The target is a NEAT domain-containing protein from Bacillota.

Target sequence: MSKFKRFLAVFLAAAMTLSGASYADDAVPAETAETGTDAVAPISNNYYNTPIARLTNKGNGKMSIYFSITAKYKMKKLGATSVNIYKNGKFYTYFFYSQSGWEDIMAYNTTSMSFTKSYTGSTGASYYVVVAAFAYNGSSEKSEQAITNTINT

Starting minibinder: DEEKRRLYKELIKKAKKKGLRIYLLGPRPPSDDDYDAMVIVFEYKGEVYAVEDAEDAKEALKLLQ

The two are predicted to dock like this:
């Protein structure tokens, strides 16, 4: 049985002109900025404001995944490279922006973007989602994990 | 587990040497323990590949020879 998976890259290749380094080994923990003093949350970097990711329970195992990001200036690419589903505290499955039906989680030549995606999981489980936020300005890139609230289905 | 970590590290090194863009999905490793859950995605010759276990990593290394 083959366990090796692949996605067709036709859309991805047309949209990606970068060659070179992965951002993954250097996964910049966009750090939470904080060491915990007050409600002040200094969440800045030179690319975008803190992304928003939220999960809404729709009943019967269904959920809605919301993401929003506003860049500080126009980006060549802005959005998410992946949406990662965690079930009962464990990484369960993922969707990458080159996949059919998921191309709309990345936007181009824009200062802001948002999306809402549906996912149907199991009833009787807890879910949270990690969105891999991404911005590319034409020369350099920035990424971070945007984590939703947890829901119980 | 140790085989998967070794193969994943080798694959990442080889893909970077070829200038391929790589994405790590799932838990991000600050430690070797996180490699067990990680998925490696890379683009090569117009195709996007996802590596989810040691067998996938072996096939990816053959592909990138």
């Amino acid at each position: 049985m083959s366990k090796f998976k692949r996605f067709l890259a036709v859309f991805l290749a047309a949209a990606m002109t970068l060659s070179g380094a992965s951002y993954a080994d250097d996964a910049v923990p966009a750090e939470t900025a904080e060491t915990g003093t007050d409600a002040v949350a200094p969440i800045s970097n030179n690319y975008y404001n803190t992304p928003i990711a939220r999960l809404t329970n729709k009943g019967n195992g269904k959920m809605s995944i919301y993401f929003s990001i506003t860049a500080k200036y126009k980006m060549k690419k802005l959005g998410a490279t992946s949406v990662n589903i965690y079930k009962n505290g464990k990484f369960y499955t993922y969707f990458f922006y080159s996949q059919s039906g998921w191309e709309d989680i990345m936007a181009y030549n824009t200062t802001s973007m948002s999306f809402t995606k549906s996912y149907t999981g199991s009833t009787g489980a807890s879910y949270y989602v990690v969105v891999a936020a991404f911005a590319y300005n034409g020369s350099s890139e920035k990424s971070e994990q945007a984590i939703t609230n947890t829901i119980n289905t | 587990d140790e085989e998967k970590r070794r193969l994943y590290k080798e694959l990442i090194k080889k893909a970077k040497k070829k200038g391929l863009r790589i994405y790590l999905l799932g838990p991000r490793p600050p430690s070797d323990d996180d490699y067990d859950a990680m998925v490696i995605v890379f683009e090569y010759k117009g195709e996007v590949y996802a590596v989810e276990d040691a067998e996938d990593a072996k096939e990816a290394l053959k592909l990138l020879q």

All structures and changes in binding described here are computed predictions, not experimental observations.

## Mutant 1

How does K16→L + R28→K + E43→K compare with the starting design?

Prediction: It comes out far behind. In the starting binder, K16 in helix 1 forms a salt bridge with target D25, loop residue R28 touches target A27, and E43 in strand 2 touches target A13. The mutant cannot be placed reliably. Leucine cannot keep the salt bridge, but the charge reversal at 43 could also matter.

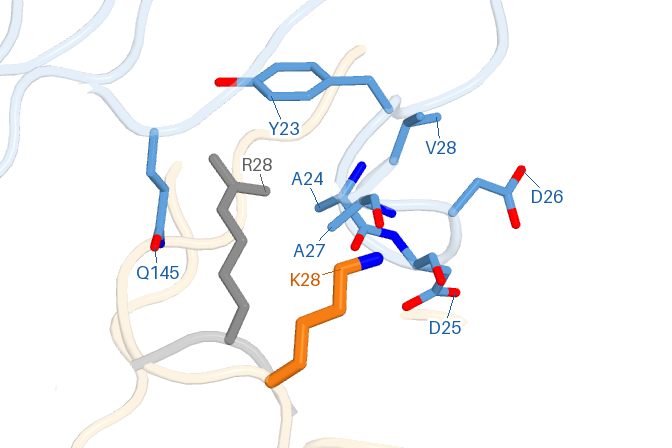
R28→K near target D26 and A27, with the old side chain gray, the new one orange and target residues blue. Throughout, dashed lines are the polar contacts of just the one model drawn; a bond that most other predictions lack is treated as absent in the text.

## Mutant 2

What does R21→I + E43→S + Y49→H do?

Prediction: It underperforms badly in silico, and its pose is uncertain. Binder loop residue R21 had paired with target E141 and touched target M16 and L18, while Y49 in strand 3 lay against target F4 and R6. Losing the charge and shrinking the ring may both hurt, though neither is separated from the edit at 43.

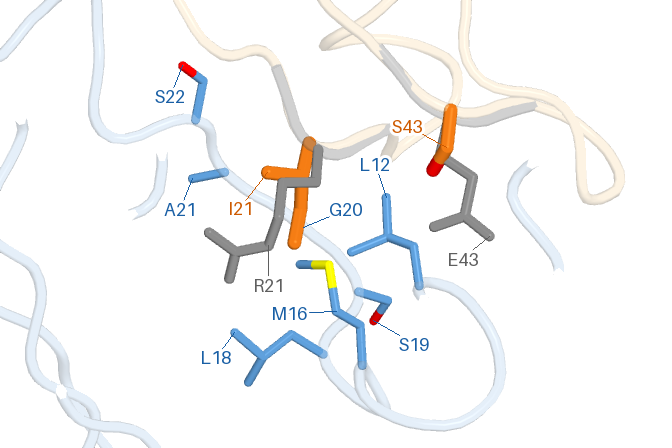
R21→I + E43→S near target L12, M16 and L18.

## Mutant 3

What happens with A50→P?

Prediction: The mutant comes out behind, with no dependable pose. Binder A50, in strand 3, touches target F7 and makes a backbone hydrogen bond with target K5. Proline lacks an amide hydrogen, so it may disturb this strand pairing.

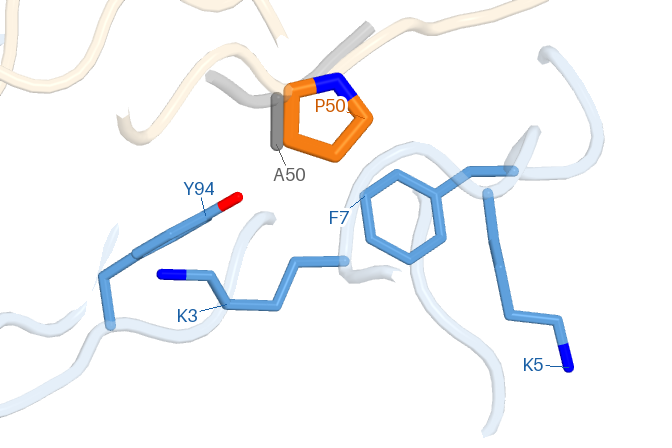
A50→P beside target K5 and F7.

## Mutant 4

How does L24→W fare?

Prediction: It falls far behind in the prediction. Binder L24, in strand 1, only grazes target A24 and D25, yet with tryptophan the complex is no longer modelled convincingly. Such slight contacts do not explain the drop; the large ring may crowd the binder's own fold.

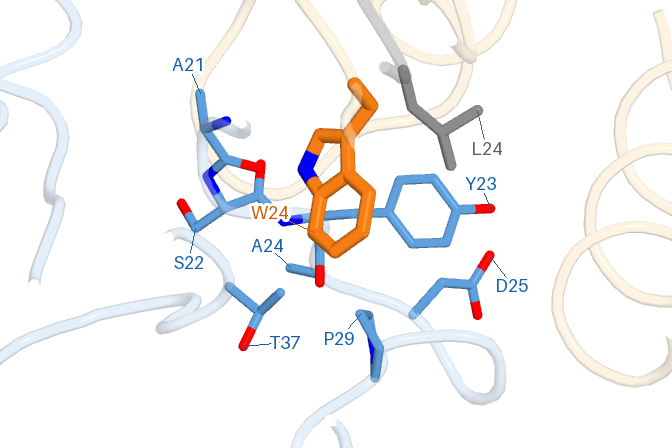
L24→W near target A24 and D25.

## Mutant 5

What is the effect of M38→E?

Prediction: It outperforms the starting design in silico and becomes the running best. Binder M38, in strand 2, had no consistent partner, whereas E38 rests against target F91. The pose shifts, with binder R21 reaching target D26 and binder P27 leaving target F91. The gain belongs to this edit, but a glutamate beside an aromatic ring is no obvious explanation.

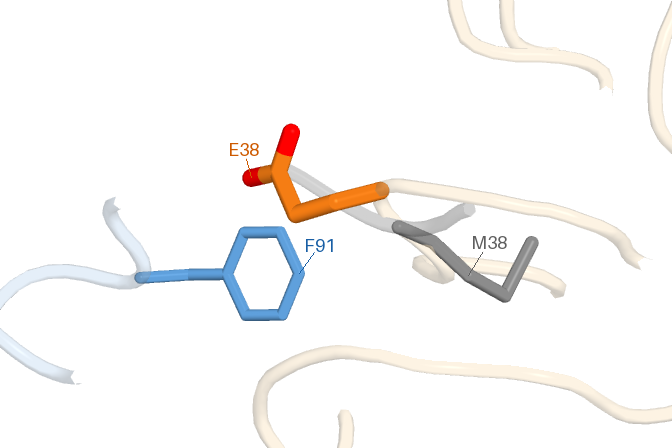
M38→E beside target F91.

## Mutant 6

With E38 carried forward, what does D32→K do?

Prediction: It comes out about level with the running best and is not kept. Neither side chain at this binder loop position engages the target consistently, which probably explains why the charge reversal is tolerated. The pose shifts and binder R21 leaves target D26, at no evident cost.

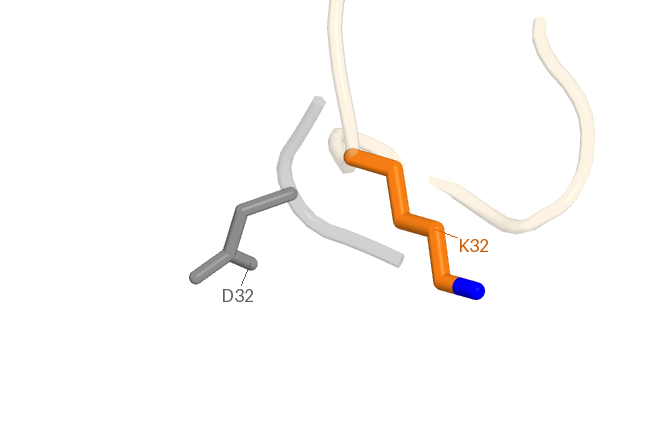
D32→K, with no target residue close enough to draw.

## Mutant 7

How does Y35→W + E52→K + D56→K compare?

Prediction: It underperforms by a wide margin in silico and has no trustworthy pose. Binder loop residue Y35 only brushed target E31. However, E52, also in a loop, hydrogen-bonded to target Y94, and D56 in helix 2 touched target K3 and F4, bonding to the F4 backbone. The new lysines may be repelled by target K3 and K5.

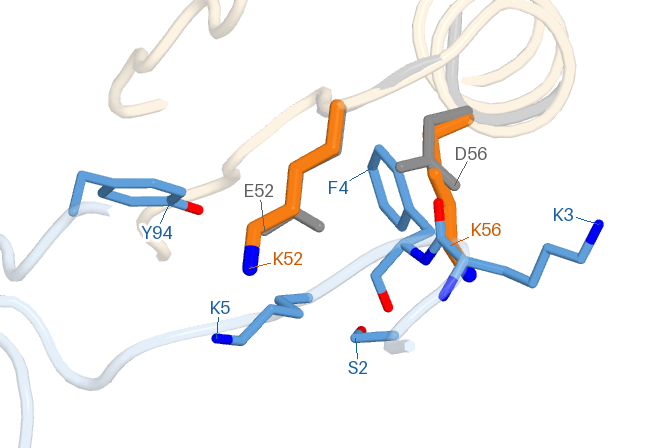
E52→K + D56→K near target K3, F4, K5 and Y94.

## Mutant 8

What follows from E52→D alone?

Prediction: The mutant comes out far behind. Binder E52 lay against target Y94 and hydrogen-bonded to it; in a shifted pose, D52 forms a salt bridge with target K5 instead. Aspartate keeps the charge but is one carbon shorter, which suggests that reaching the tyrosine matters and charge alone is not enough.

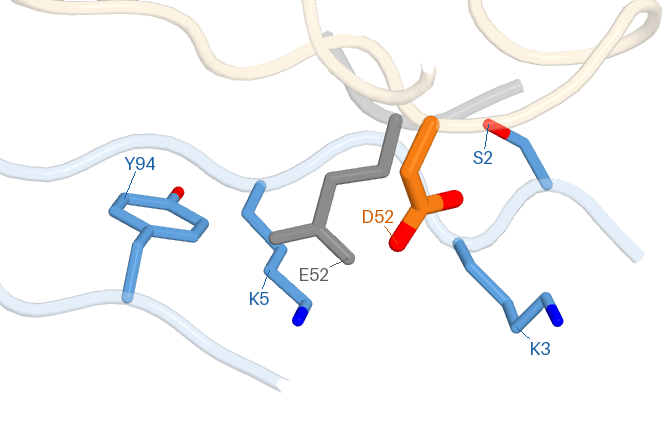
E52→D near target K5 and Y94.

## Mutant 9

Where does R6→K + A15→L + A50→P land?

Prediction: It draws roughly even in silico, so the running best stays. Binder positions 6 and 15, in helix 1, have no lasting target contact before or after. P50 still touches target F7 but loses the backbone bond with target K5, and binder V51 leaves target F4 as the pose shifts. That bond is therefore dispensable in this setting, though the contacts do not show why proline is tolerated here and not in mutant 3.

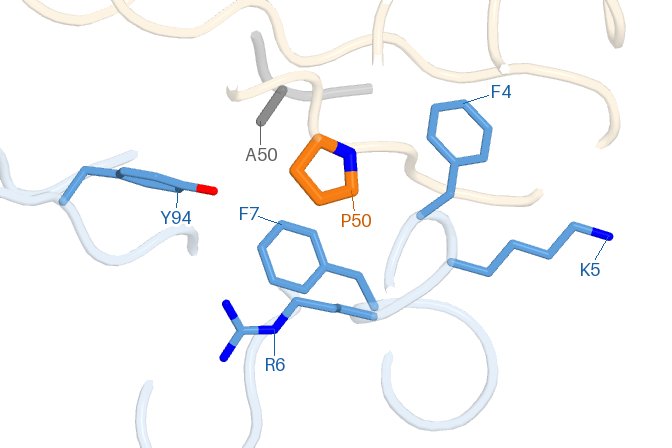
A50→P near target K5, R6 and F7.

## Mutant 10

What about P27→L + E38→I + A60→L?

Prediction: This combination trails far behind. Binder loop position 27 still only skims target Y86, and I38 keeps the contact with target F91. In helix 2, however, L60 loses the contact A60 had with target F4, and the shifted pose parts binder E47 and Y49 from target R6. Leucine may be too large at 60, although no mutant tests it alone.

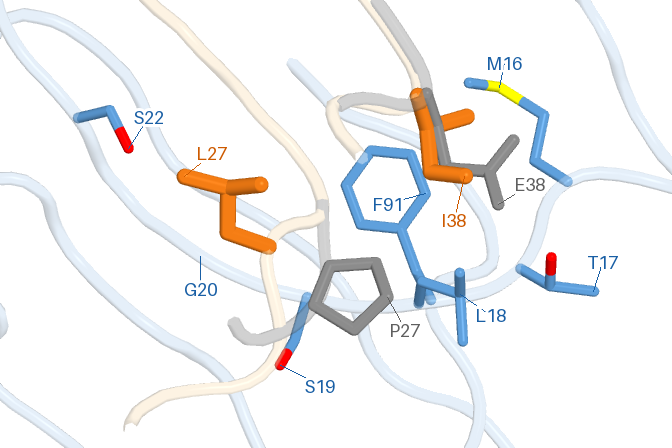
P27→L + E38→I with target F91 and the stretch from M16 to G20.

## Mutant 11

How does L24→F + R28→K + V39→A perform?

Prediction: It underperforms heavily in silico, with an unresolved pose. Binder L24 and R28 had little or no hold on the target, but V39 in strand 2 sat against target F91 and Y94. Alanine would cover less of those rings, and phenylalanine at 24 may repeat the suspected crowding by tryptophan.

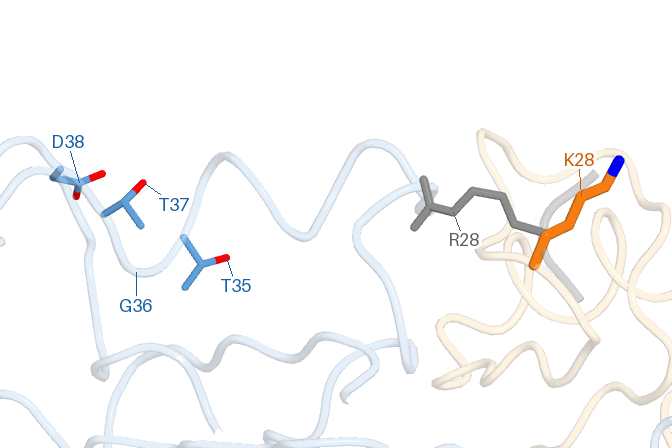
R28→K near target T35, G36, T37 and D38.

## Mutant 12

What comes of K16→Y + E38→V + Y49→M?

Prediction: The mutant ends up far behind and cannot be docked with confidence. In the running best, binder K16 merely brushes target E31, E38 touches target F91, and Y49 lies against target F4 and R6. Removing the ring at 49 or undoing the helpful edit at 38 could each contribute.

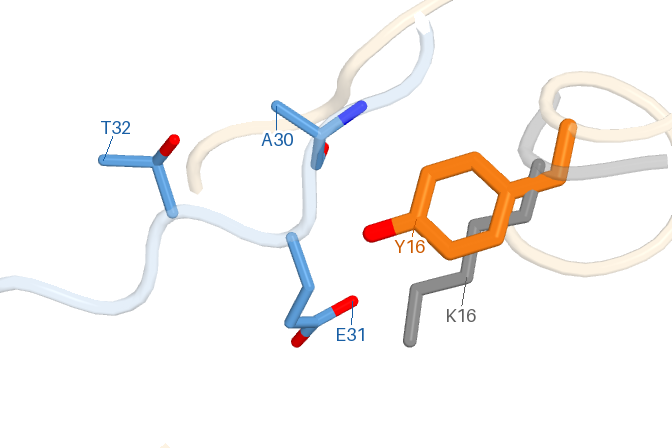
K16→Y near target A30, E31 and T32.

## Mutant 13

What does R21→G + I22→P + V48→Q do?

Prediction: In silico it underperforms severely, and no reliable pose emerges. Glycine removes binder R21's salt bridge with target E141, while proline may distort strand 1, where I22 had only marginal contacts. Binder V48, in strand 3, paired its backbone with target F7 and nestled against target F7 and F96, a greasy spot that probably suits glutamine poorly.

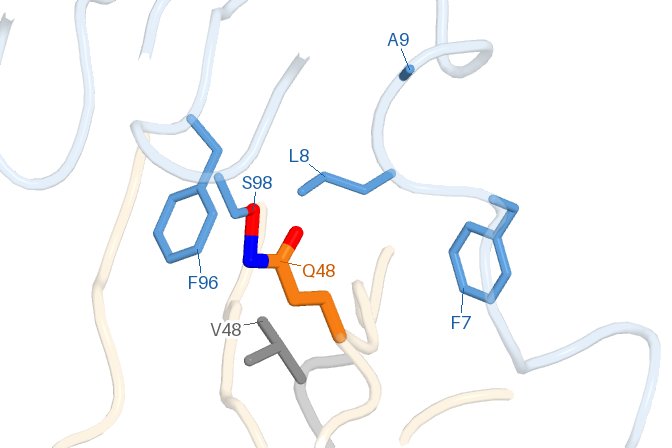
V48→Q near target F7 and F96.

## Mutant 14

How does R28→F + A50→I + D56→H fare?

Prediction: It comes out far behind. Binder F28 finds target Y86 and G89, where R28 had no regular partner. But I50, now also touching target Y94, bonds to the backbone of target F4 instead of K5, and H56 loses D56's hydrogen bond to target F4. Binder E47 and Y49 also leave target R6. The strand pairing seems to have slipped, which may outweigh anything the new ring offers.

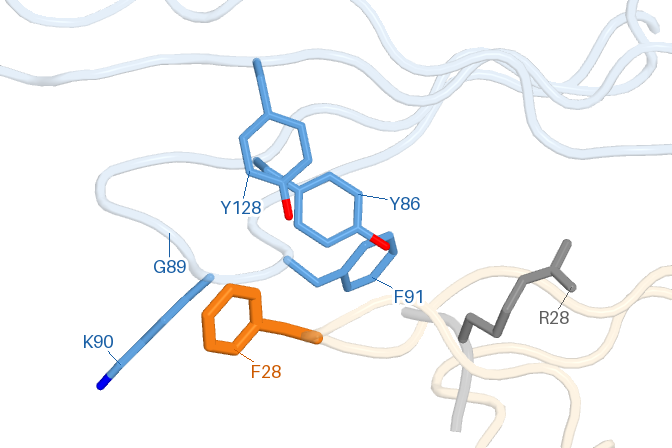
R28→F near target Y86 and G89.

## Mutant 15

What is the result of R21→V + L24→F + V48→A?

Prediction: The mutant underperforms in silico and adopts a different pose. Binder V21 and F24 make no sustained target contact, so the salt bridge with target E141 is gone. A48 touches target T81 and F96 but loses the backbone pairing with target F7. Both lost links plausibly helped to orient the binder.

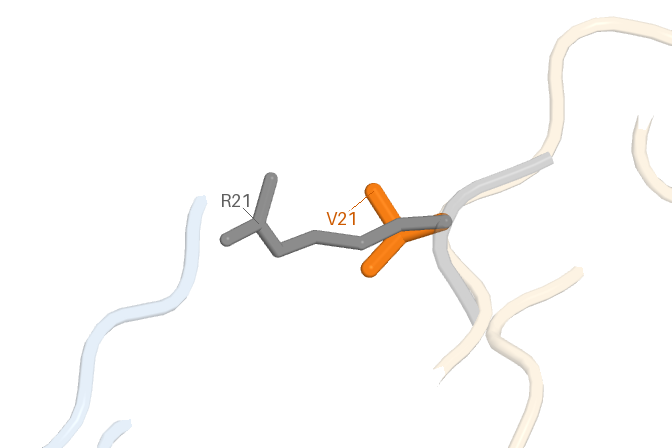
R21→V, with no target residue close enough to draw.

## Mutant 16

And L24→K + E47→L + V48→I?

Prediction: It comes out behind. Binder I48 keeps valine's contacts and adds target A9, while K24 stays clear of the target. In strand 3, L47 trades E47's salt bridge with target R6 for contact with target L8. That trade may be the cost, but the edits are not tested separately.

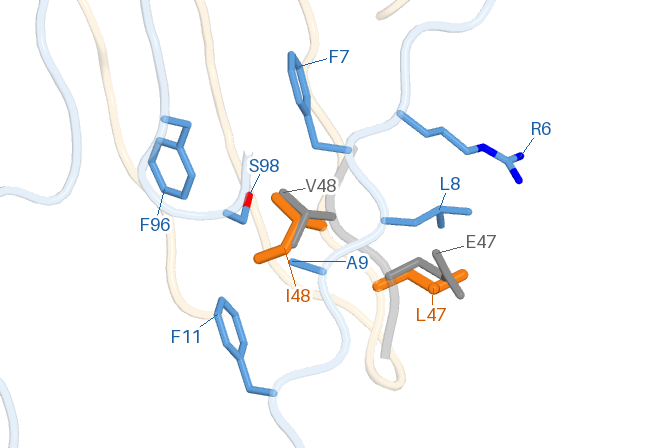
E47→L + V48→I near target R6, F7, L8 and A9.

## Mutant 17

How does I22→V + L24→T + R28→Y compare?

Prediction: It comes out far ahead and becomes the running best. Binder V22 and T24 remain peripheral, grazing the target around Y23. In a shifted pose, Y28 makes a backbone hydrogen bond to target Y86 and settles against target Y86, V130, Q145 and I147. An aromatic ring suits this largely nonpolar patch, making it the likeliest contributor. Still, valine and threonine both favor strands and may share the credit.

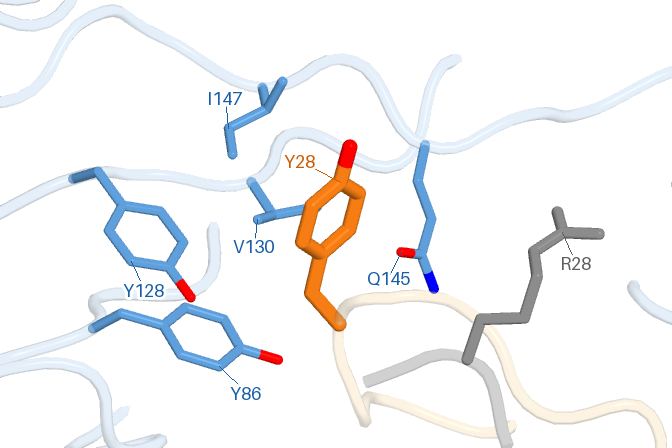
R28→Y among target Y86, V130, Q145 and I147.

## Mutant 18

With those edits carried forward, what does R21→W + L25→V + D53→E do?

Prediction: It underperforms the running best in silico. Binder W21 touches target S22, Y23 and Y97, but gives up arginine's hydrogen bond to target S22, contact with target F134 and salt bridge with target E141. In strand 1, V25 keeps target F91 and Y94 but loses target S82. Loop residue E53 only grazes target K3, with which D53 formed a salt bridge. The lost polar pairings probably outweigh the added ring.

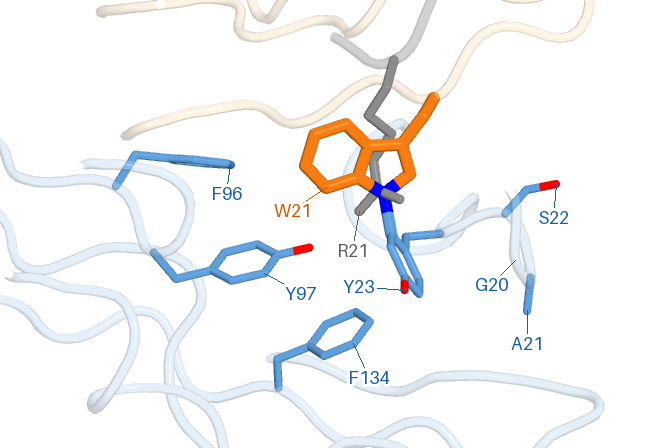
R21→W near target S22, Y23, Y97 and F134.

## What the predictions favor

The best design overall is mutant 17, carrying I22→V + L24→T + R28→Y + M38→E. It comes out far ahead of the starting design, with a confidently modelled interface.

Final sequence: DEEKRRLYKELIKKAKKKGLRVYTLGPYPPSDDDYDAEVIVFEYKGEVYAVEDAEDAKEALKLLQ

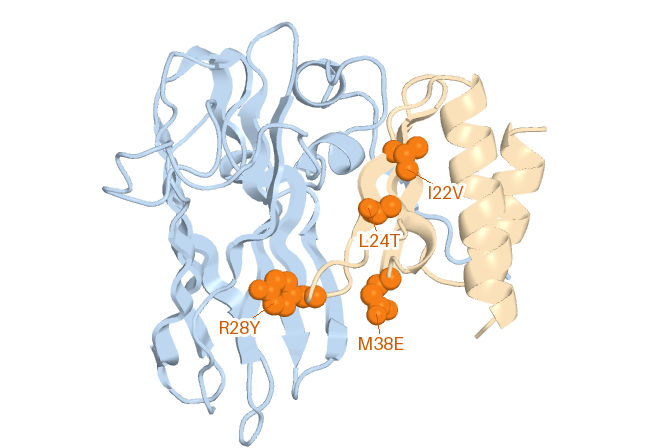
The final complex, with the target pale blue, the binder pale orange and the side chains that differ from the start as orange spheres.

The predictions favor a binder strand that pairs with target K5 and F7 through positions 48 and 50, with a branched nonpolar residue at 48 and alanine at 50. Binder Y49, V51 and a small A60 gather around target F4. Nonpolar or aromatic side chains at binder positions 23, 25, 39 and 41 cover target F91, Y94 and F96, with E38 alongside, and tyrosine at 28 extends the interface to target Y86, V130, Q145 and I147.

Around this core, the models favor arginine at binder position 21 for target E141, aspartates at 53 and 56 near target K3, and glutamate at 52, long enough to reach target Y94 as well as K5. The clearest things to avoid, from single edits, are aspartate at 52 and tryptophan at 24, while proline at 50 is neutral at best. Combined edits also argue, less firmly, against lysines at 52 and 56, removing the charge at 21, and losing the tyrosine at 49.